Changing a minibinder against a Strongyloidea globin

The target is a globin domain-containing protein from Strongyloidea.

Target sequence: MALTQECNTEPSSAKNALNFTPHEIRYLKFSWEKASTAVDIGCELVARLLNDNRTRFRALIESHSGDLLGSADFSAEDVKKYRRARIVANGVVMFFNQVISELDDPSSAEHIAHLSQKLGASHFRMKVWFQAENWLCVKKCLLDAIMSALTEKKSNFFACGKTIAMSEKKARDVWYKVIQFVIQNMKKGFLAEALSVDSSSTSSIGSE

Starting binder: MREEYEAIFESFSDEQLLEVWEAIVEGKKNGEITDEERANRVLNRIARIFDRRGIKREDYPFAPPEQ

In silico complex, binder last:
């Protein structure tokens, strides 16, 4: 009688986090290349974060750079004028370049989770993100920036017919799964790092 | 070991410590933290830092369990 719970613990829920069909993987690769070449997608994300009054992202950028950003709305071009903001923008692009490039590997979910957890741990050490609202805002802003770039008429109206389909809803769902997986694992890494400061049960210095 | 541990949290501002506190409390509620005993020890250490800084218990969103 206690066995039914073990049968339910294993399977599918944990494994389905990045379980994409081959078509979905091709779409993600194509759409990331399209979005990241049609616009400066990192700067688009950062501009959206700077313009969102619910986050303290402006204060974080100002405290690390010494630049006073003011209160005006930012475009992606404005972001390029600020060194710290560009560094953040480039880091996001490089991270997702790696994530998307690995999706062909059957073990990619495990490695992407590890990379995301390390990124979250570094955020704890840098003292740069702490509130659930910031995770939600980053998730929304990144998804919106990608989806906006994919609907850019100039670059890609006809390519939609090739990959898909694309109802915007389906494209949004597929991208949401990738972004949510990254963000969930960043949160796990942040919490694990915050708790690792309590080493009372393990002695050691070996952790470096 | 204990000194290294306290030095990390002592370098955080009041607002940063509160945000870490809230993240740990939420992680416990959502089942994202499995080692609840360790989480409680970390929360108690943060609470001691709040006490030393004069931050009163009613000024943060979760009161620790009664003693």
């Amino acid at each position: 009688m206690a066995l039914t719970q073990e049968c339910n613990t294993e399977p599918s829920s944990a494994k389905n986090a990045l379980n994409f069909t081959p078509h979905e993987i091709r779409y993600l690769k194509f759409s990331w290349e399209k979005a990241s070449t049609a616009v400066d997608i990192g700067c688009e994300l950062v501009a959206r974060l700077l313009n969102d009054n619910r986050t303290r992202f402006r204060a974080l950028i100002e405290s690390h750079s010494g630049d006073l950003l003011g209160s005006a709305d930012f475009s992606a071009e404005d972001v390029k004028k600020y060194r710290r903001a560009r560094i953040v923008a480039n880091g996001v692009v490089m991270f997702f370049n790696q994530v998307i490039s690995e999706l062909d590997d059957p073990s990619s979910a495990e490695h992407i989770a590890h990379l995301s957890q390390k990124l979250g741990a570094s955020h704890f050490r840098m003292k740069v993100w702490f509130q659930a609202e910031n995770w939600l805002c980053v998730k929304k802003c990144l998804l919106d920036a990608i989806m906006s770039a994919l609907t850019e008429k100039k670059s890609n109206f006809f390519a939609c017919g090739k990959t898909i389909a694309m109802s915007e809803k389906k494209a949004r769902d597929v991208w949401y799964k990738v972004i949510q997986f990254v963000i969930q694992n960043m949160k796990k890494g942040f919490l694990a790092e915050a708790l690792s400061v309590d080493s009372s049960s393990t002695s050691s210095i070996g952790s470096e | 070991m204990r000194e290294e541990y306290e030095a990390i949290f002592e370098s955080f501002s009041d607002e940063q410590l509160l945000e870490v506190w809230e993240a740990i409390v939420e992680g416990k509620k959502n089942g994202e933290i499995t080692d609840e005993e360790r989480a409680n020890r970390v929360l108690n250490r943060i609470a001691r830092i709040f006490d030393r800084r004069g931050i009163k218990r009613e000024d943060y969103p979760f009161a620790p369990p009664e003693q």

Every structure and binding outcome here is a computed prediction, not a measurement.

Round 1. Q: Binder residues I24 and R38 both rest against target L195, and R38 forms a salt bridge with target D198. Is I24T plus R38N deleterious to binding? A: Yes, it is predicted to be severely deleterious, so the starting design remains the reference. No reliable pose emerges. The smaller side chains may cover L195 poorly, and asparagine cannot form the salt bridge.

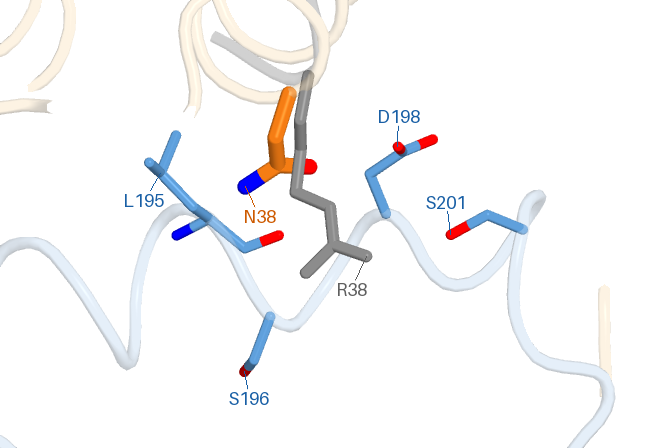
R38N laid onto the earlier pose, with the old side chain gray, the new one orange, and target residues including L195 and D198 blue. Dashes in these pictures mark polar contacts in a single prediction; the discussion ignores those that don't recur across predictions.

Round 2. Q: Binder A23 grazes target F130, F190 and L191, while R38 pairs with target D198. How does A23L with R38E change affinity? A: It probably lowers it sharply, and the modelled placement becomes uncertain. Glutamate could repel D198, or leucine could crowd the interface.

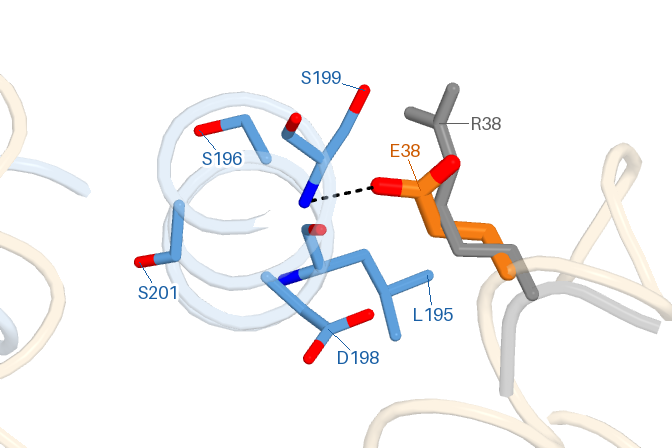
R38E beside target L195, S196 and D198.

Round 3. Q: Binder A39, in helix 3, lightly brushes target L195. How would you characterise the effect of A39E? A: Very unfavourable: predicted binding suffers badly. There is no dependable pose, but a larger, charged side chain plausibly fits poorly beside a hydrophobic leucine.

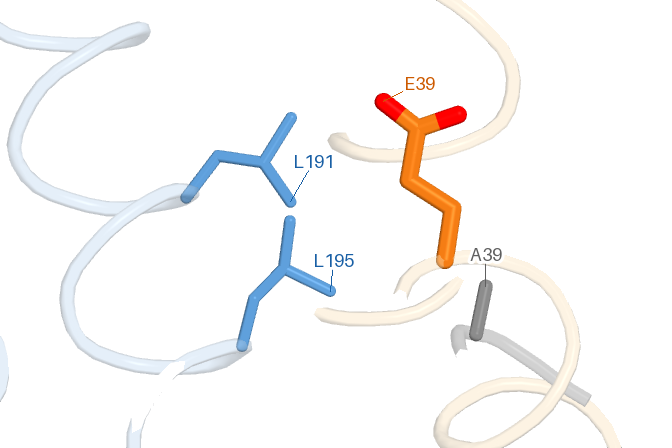
A39E near target L191 and L195.

Round 4. Q: Binder E19 lies against target F130 and Q131, hydrogen-bonding to the latter. What's the binding outcome of E19I? A: No meaningful shift is predicted, and the change is not kept. The binder repositions so that I19 meets target W129, Q131 and F190. New packing around W129 may offset the losses, which include binder S11's hydrogen bonds to target K127.

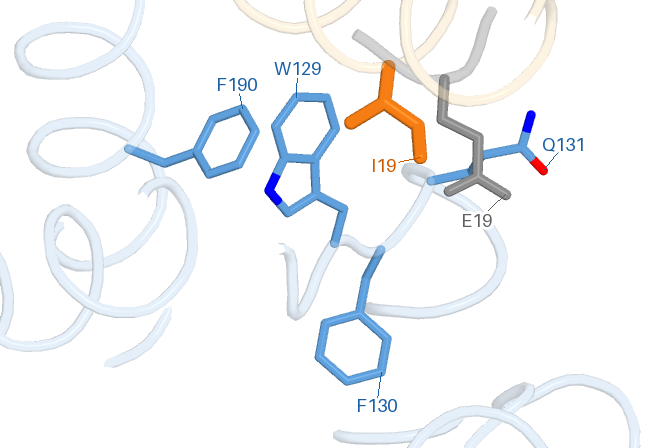
E19I with target W129, F130, Q131 and F190.

Round 5. Q: Binder E26 forms a salt bridge with target K187, and A39 just reaches target L195. How's binding affected by E26D with A39W? A: Very negatively, according to the prediction, which yields no convincing pose. Together with round 3, this suggests position 39 needs to stay small, though the shorter aspartate may also miss K187.

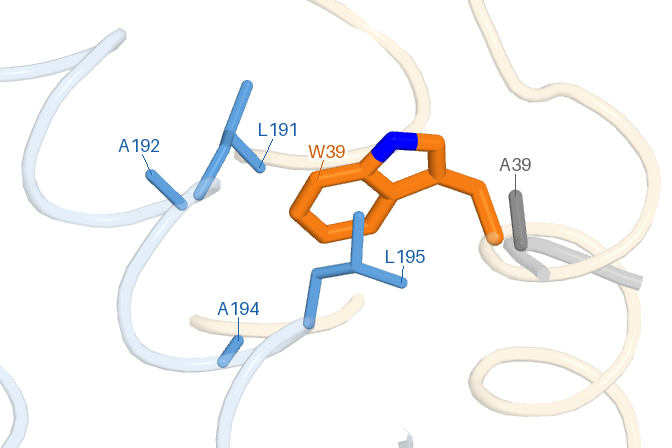
A39W with target L191, A192, A194 and L195.

Round 6. Q: Binder Y5 contacts target V197, and binder V42 contacts target L195. Would Y5F with V42L be a step backward? A: No, predicted binding roughly stands still, and neither change is kept. In a shifted pose, F5 only skims V197, while L42 reaches target A194 as well as L195. A new salt bridge from binder E4 to target R125 may balance losses such as binder I24's contact with L195.

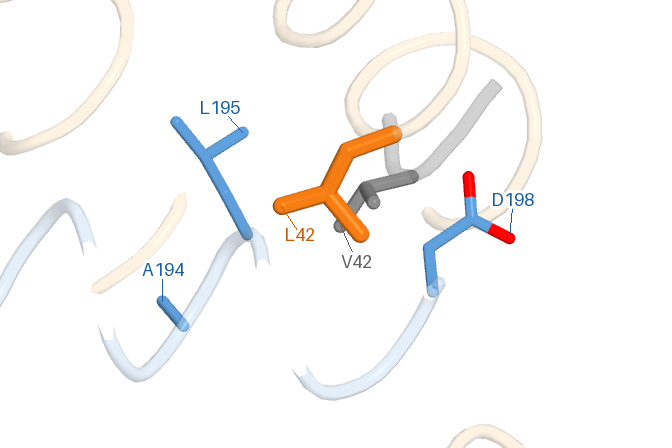
V42L beside target A194, L195 and D198.

Round 7. Q: Binder F9 sits against target F124 and V197, and R38 against target L195 and D198. Is F9W with R38W deleterious? A: Yes, binding is expected to be far weaker. The binder cannot be placed with confidence. Either tryptophan may be too bulky, and position 38 loses the charge that paired with D198.

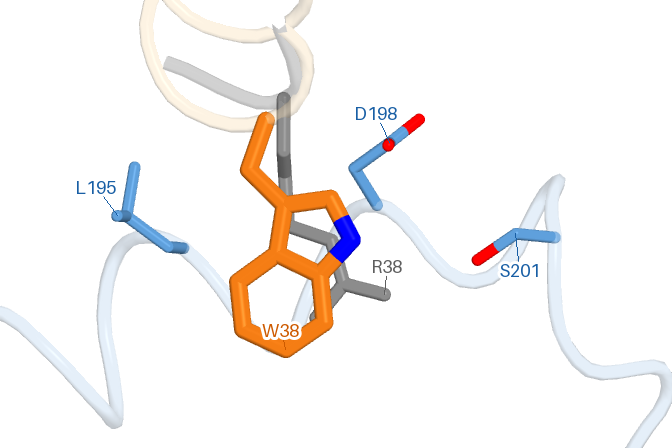
R38W laid onto the earlier pose, near target L195, D198 and S201.

Round 8. Q: E32, in a binder loop, forms a salt bridge with target K187. How does E32M change affinity? A: It is predicted to raise it greatly, and this design becomes the reference. M32 nestles against target K187, K188 and L191. Its flexible, nonpolar side chain probably suits the leucine and the lysines' hydrocarbon stems, outweighing the lost charge pair.

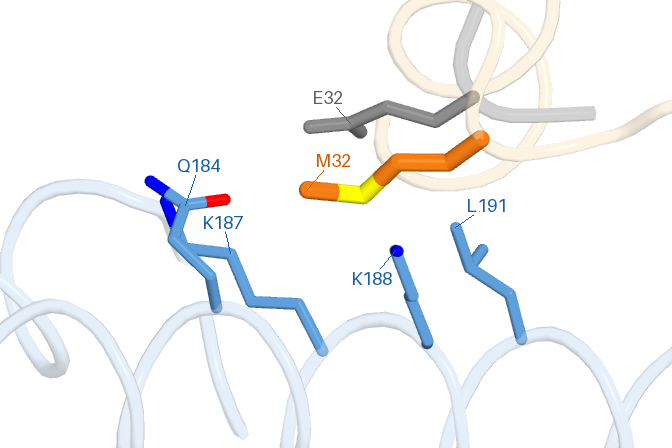
E32M with target Q184, K187, K188 and L191.

Round 9. Q: Binder E3 has no lasting target contact, while V42 now touches target L195, V197 and D198. How would you characterise E3T with V42L? A: Strongly unfavourable for predicted binding. T3 makes no steady contact either, and L42 meets target A194 and L195. Binder I24 again loses L195, and binder E15 and E19 lose salt bridges to target R56. Since V42L was tolerated in round 6, its effect may depend on context, or E3T may be responsible.

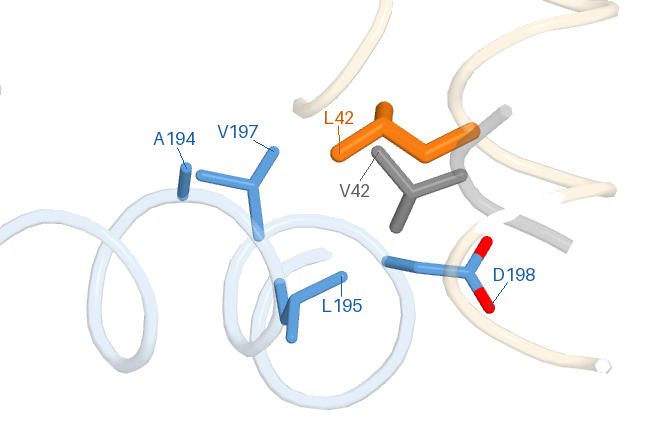
V42L among target A194, L195, V197 and D198.

Round 10. Q: Binder R38 lies along target L195 and D198, now hydrogen-bonding to the D198 backbone. What's the binding outcome of R38M? A: A predicted reduction. M38 keeps L195 but loses D198, suggesting that arginine serves with both its nonpolar stem and its polar tip. That also fits the earlier paired changes at this position.

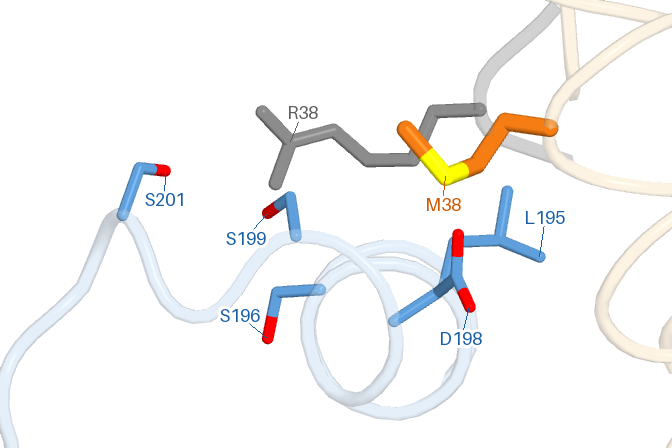
R38M near target L195, D198 and S199.

Round 11. Q: Binder R41 and R45, in helix 3, both form salt bridges with target D198. How's binding affected by R41Y with R45Y? A: Negatively, as modelled. Y41 only brushes target V197 and D198, and Y45 has no stable contact. Removing positive charge beside the aspartate is the likely cost, though each arginine's share is unknown.

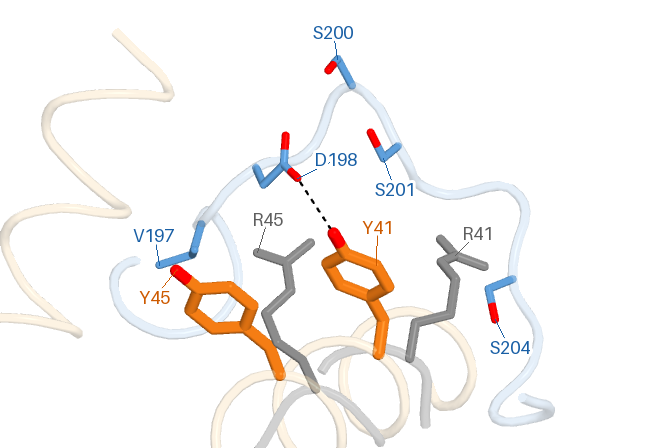
R41Y and R45Y with target V197, D198 and S200.

Round 12. Q: Binder E19 pairs with target R56 and contacts target W129 and Q131, while I24 touches target L195. Would E19N with I24L be a step backward? A: No, it is a predicted step forward, and both changes join E32M in the reference. N19 trades the old contacts for a hydrogen bond to the W129 backbone. L24 keeps L195, though binder A39 loses it. The new bond or leucine's shape could explain the gain.

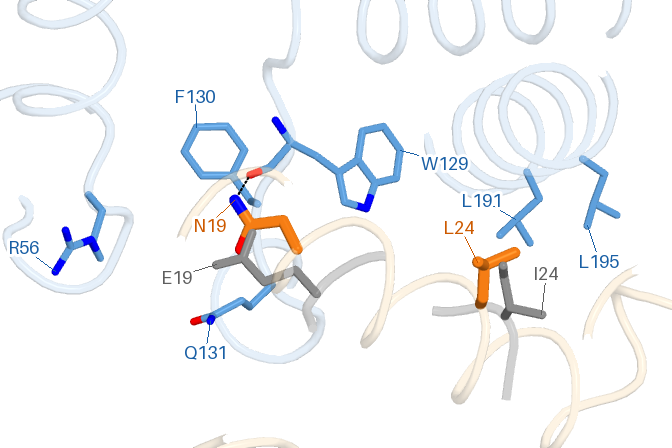
E19N and I24L with target R56, W129, Q131, L191 and L195.

Round 13. Q: Binder R45 now only skims target V197 and D198. Is R45Q deleterious? A: Yes, predicted binding weakens. Q45 has no steady contact, and binder I8 loses its packing against target F124. Arginine's charge may attract D198 even without a persistent salt bridge.

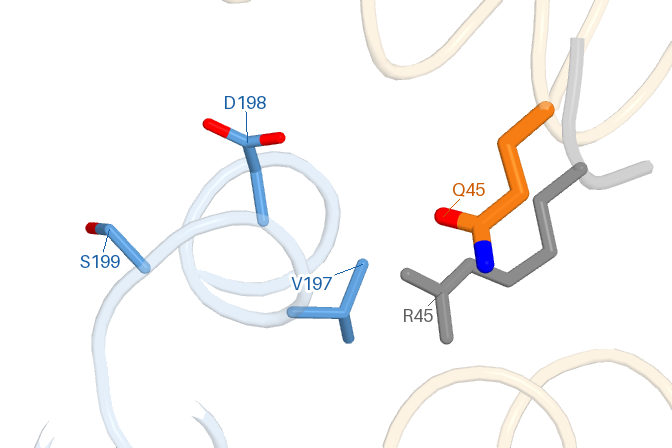
R45Q near target V197, D198 and S199.

Round 14. Q: In binder helix 2, V20 presses against target F124 and F190, and L24 against target L195. How does V20E with L24I change affinity? A: The prediction is a steep drop, with no trustworthy pose. Earlier references accommodated isoleucine at position 24, so the likelier cause is a charge placed against the phenylalanines.

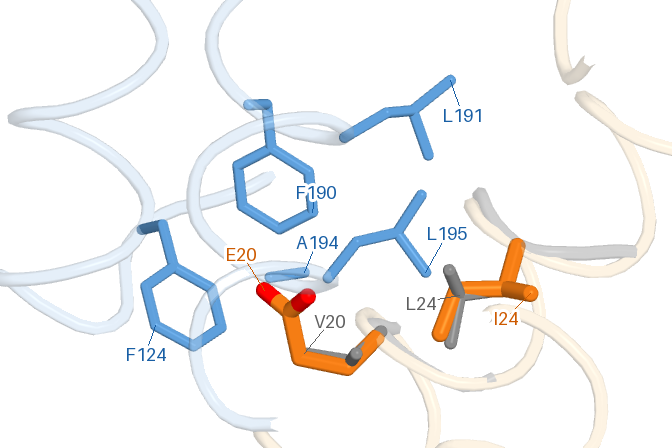
V20E and L24I laid onto the earlier pose, with target F124, F190 and L195.

Round 15. Q: Binder G27 grazes target L191, while D35, in a binder loop, has no steady contact. How would you characterise G27W with D35N? A: Highly unfavourable: computed binding falls a long way, and the pose is unresolved. Tryptophan may not fit where glycine sat, although D35N could contribute.

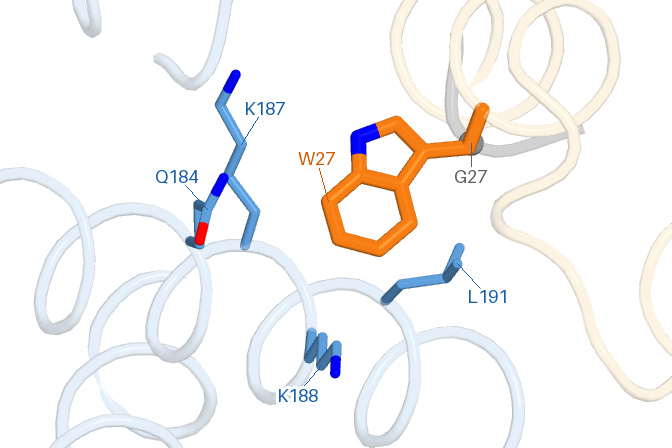
G27W beside target Q184, K187, K188 and L191.

Round 16. Q: Neither binder E6, in helix 1, nor binder D59, in a loop, consistently touches the target. What's the binding outcome of E6D with D59R? A: A predicted improvement, and both changes enter the reference. Neither new residue steadily engages the target, so contacts do not explain the gain.

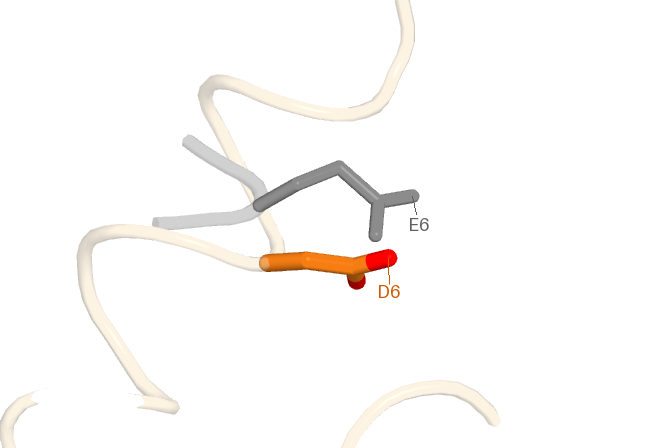
E6D with the old binder laid onto the new pose, and no target residue close enough to draw.

The best design overall comes from round 16 and carries E6D, E19N, I24L, E32M and D59R. It is predicted to bind far better than the start, with a confidently modelled interface.

Final binder: MREEYDAIFESFSDEQLLNVWEALVEGKKNGMITDEERANRVLNRIARIFDRRGIKRERYPFAPPEQ

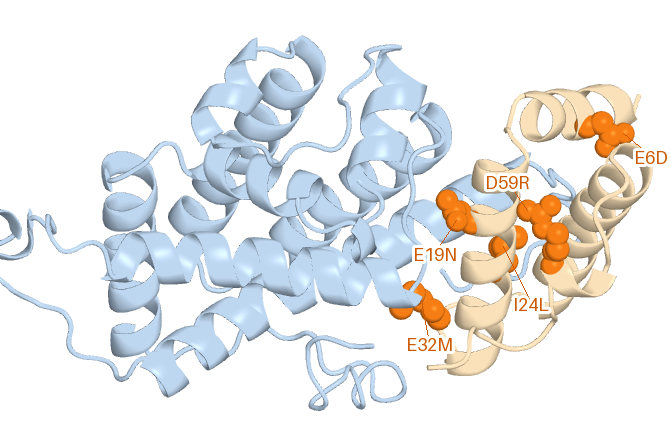
The final complex, with the target pale blue, the binder pale orange, and side chains that differ from the start as orange spheres.

The predictions favour hydrophobic coverage of the target's helical surface. Binder Y5, I8, F9 and F12 cover the patch formed by target F124 and V197, and binder V20 and A23 meet target F190. Binder L24, I33 and V42 gather around target L195. The clearest gain comes from methionine at binder position 32, against target K187, K188 and L191.

Around that core, they favour arginine at binder position 38, reaching target L195 and D198, with further positive charge at 45 and probably 41. The best design also has hydrogen bonds from binder S11 to target K127 and from binder N19 to the target W129 backbone, plus a salt bridge from binder E15 to target R56.

They argue against removing those arginines or placing acidic side chains at binder position 39 and probably 20. Bulky replacements at binder positions 9, 23, 27 and 39 also look risky, though each appears only alongside another change.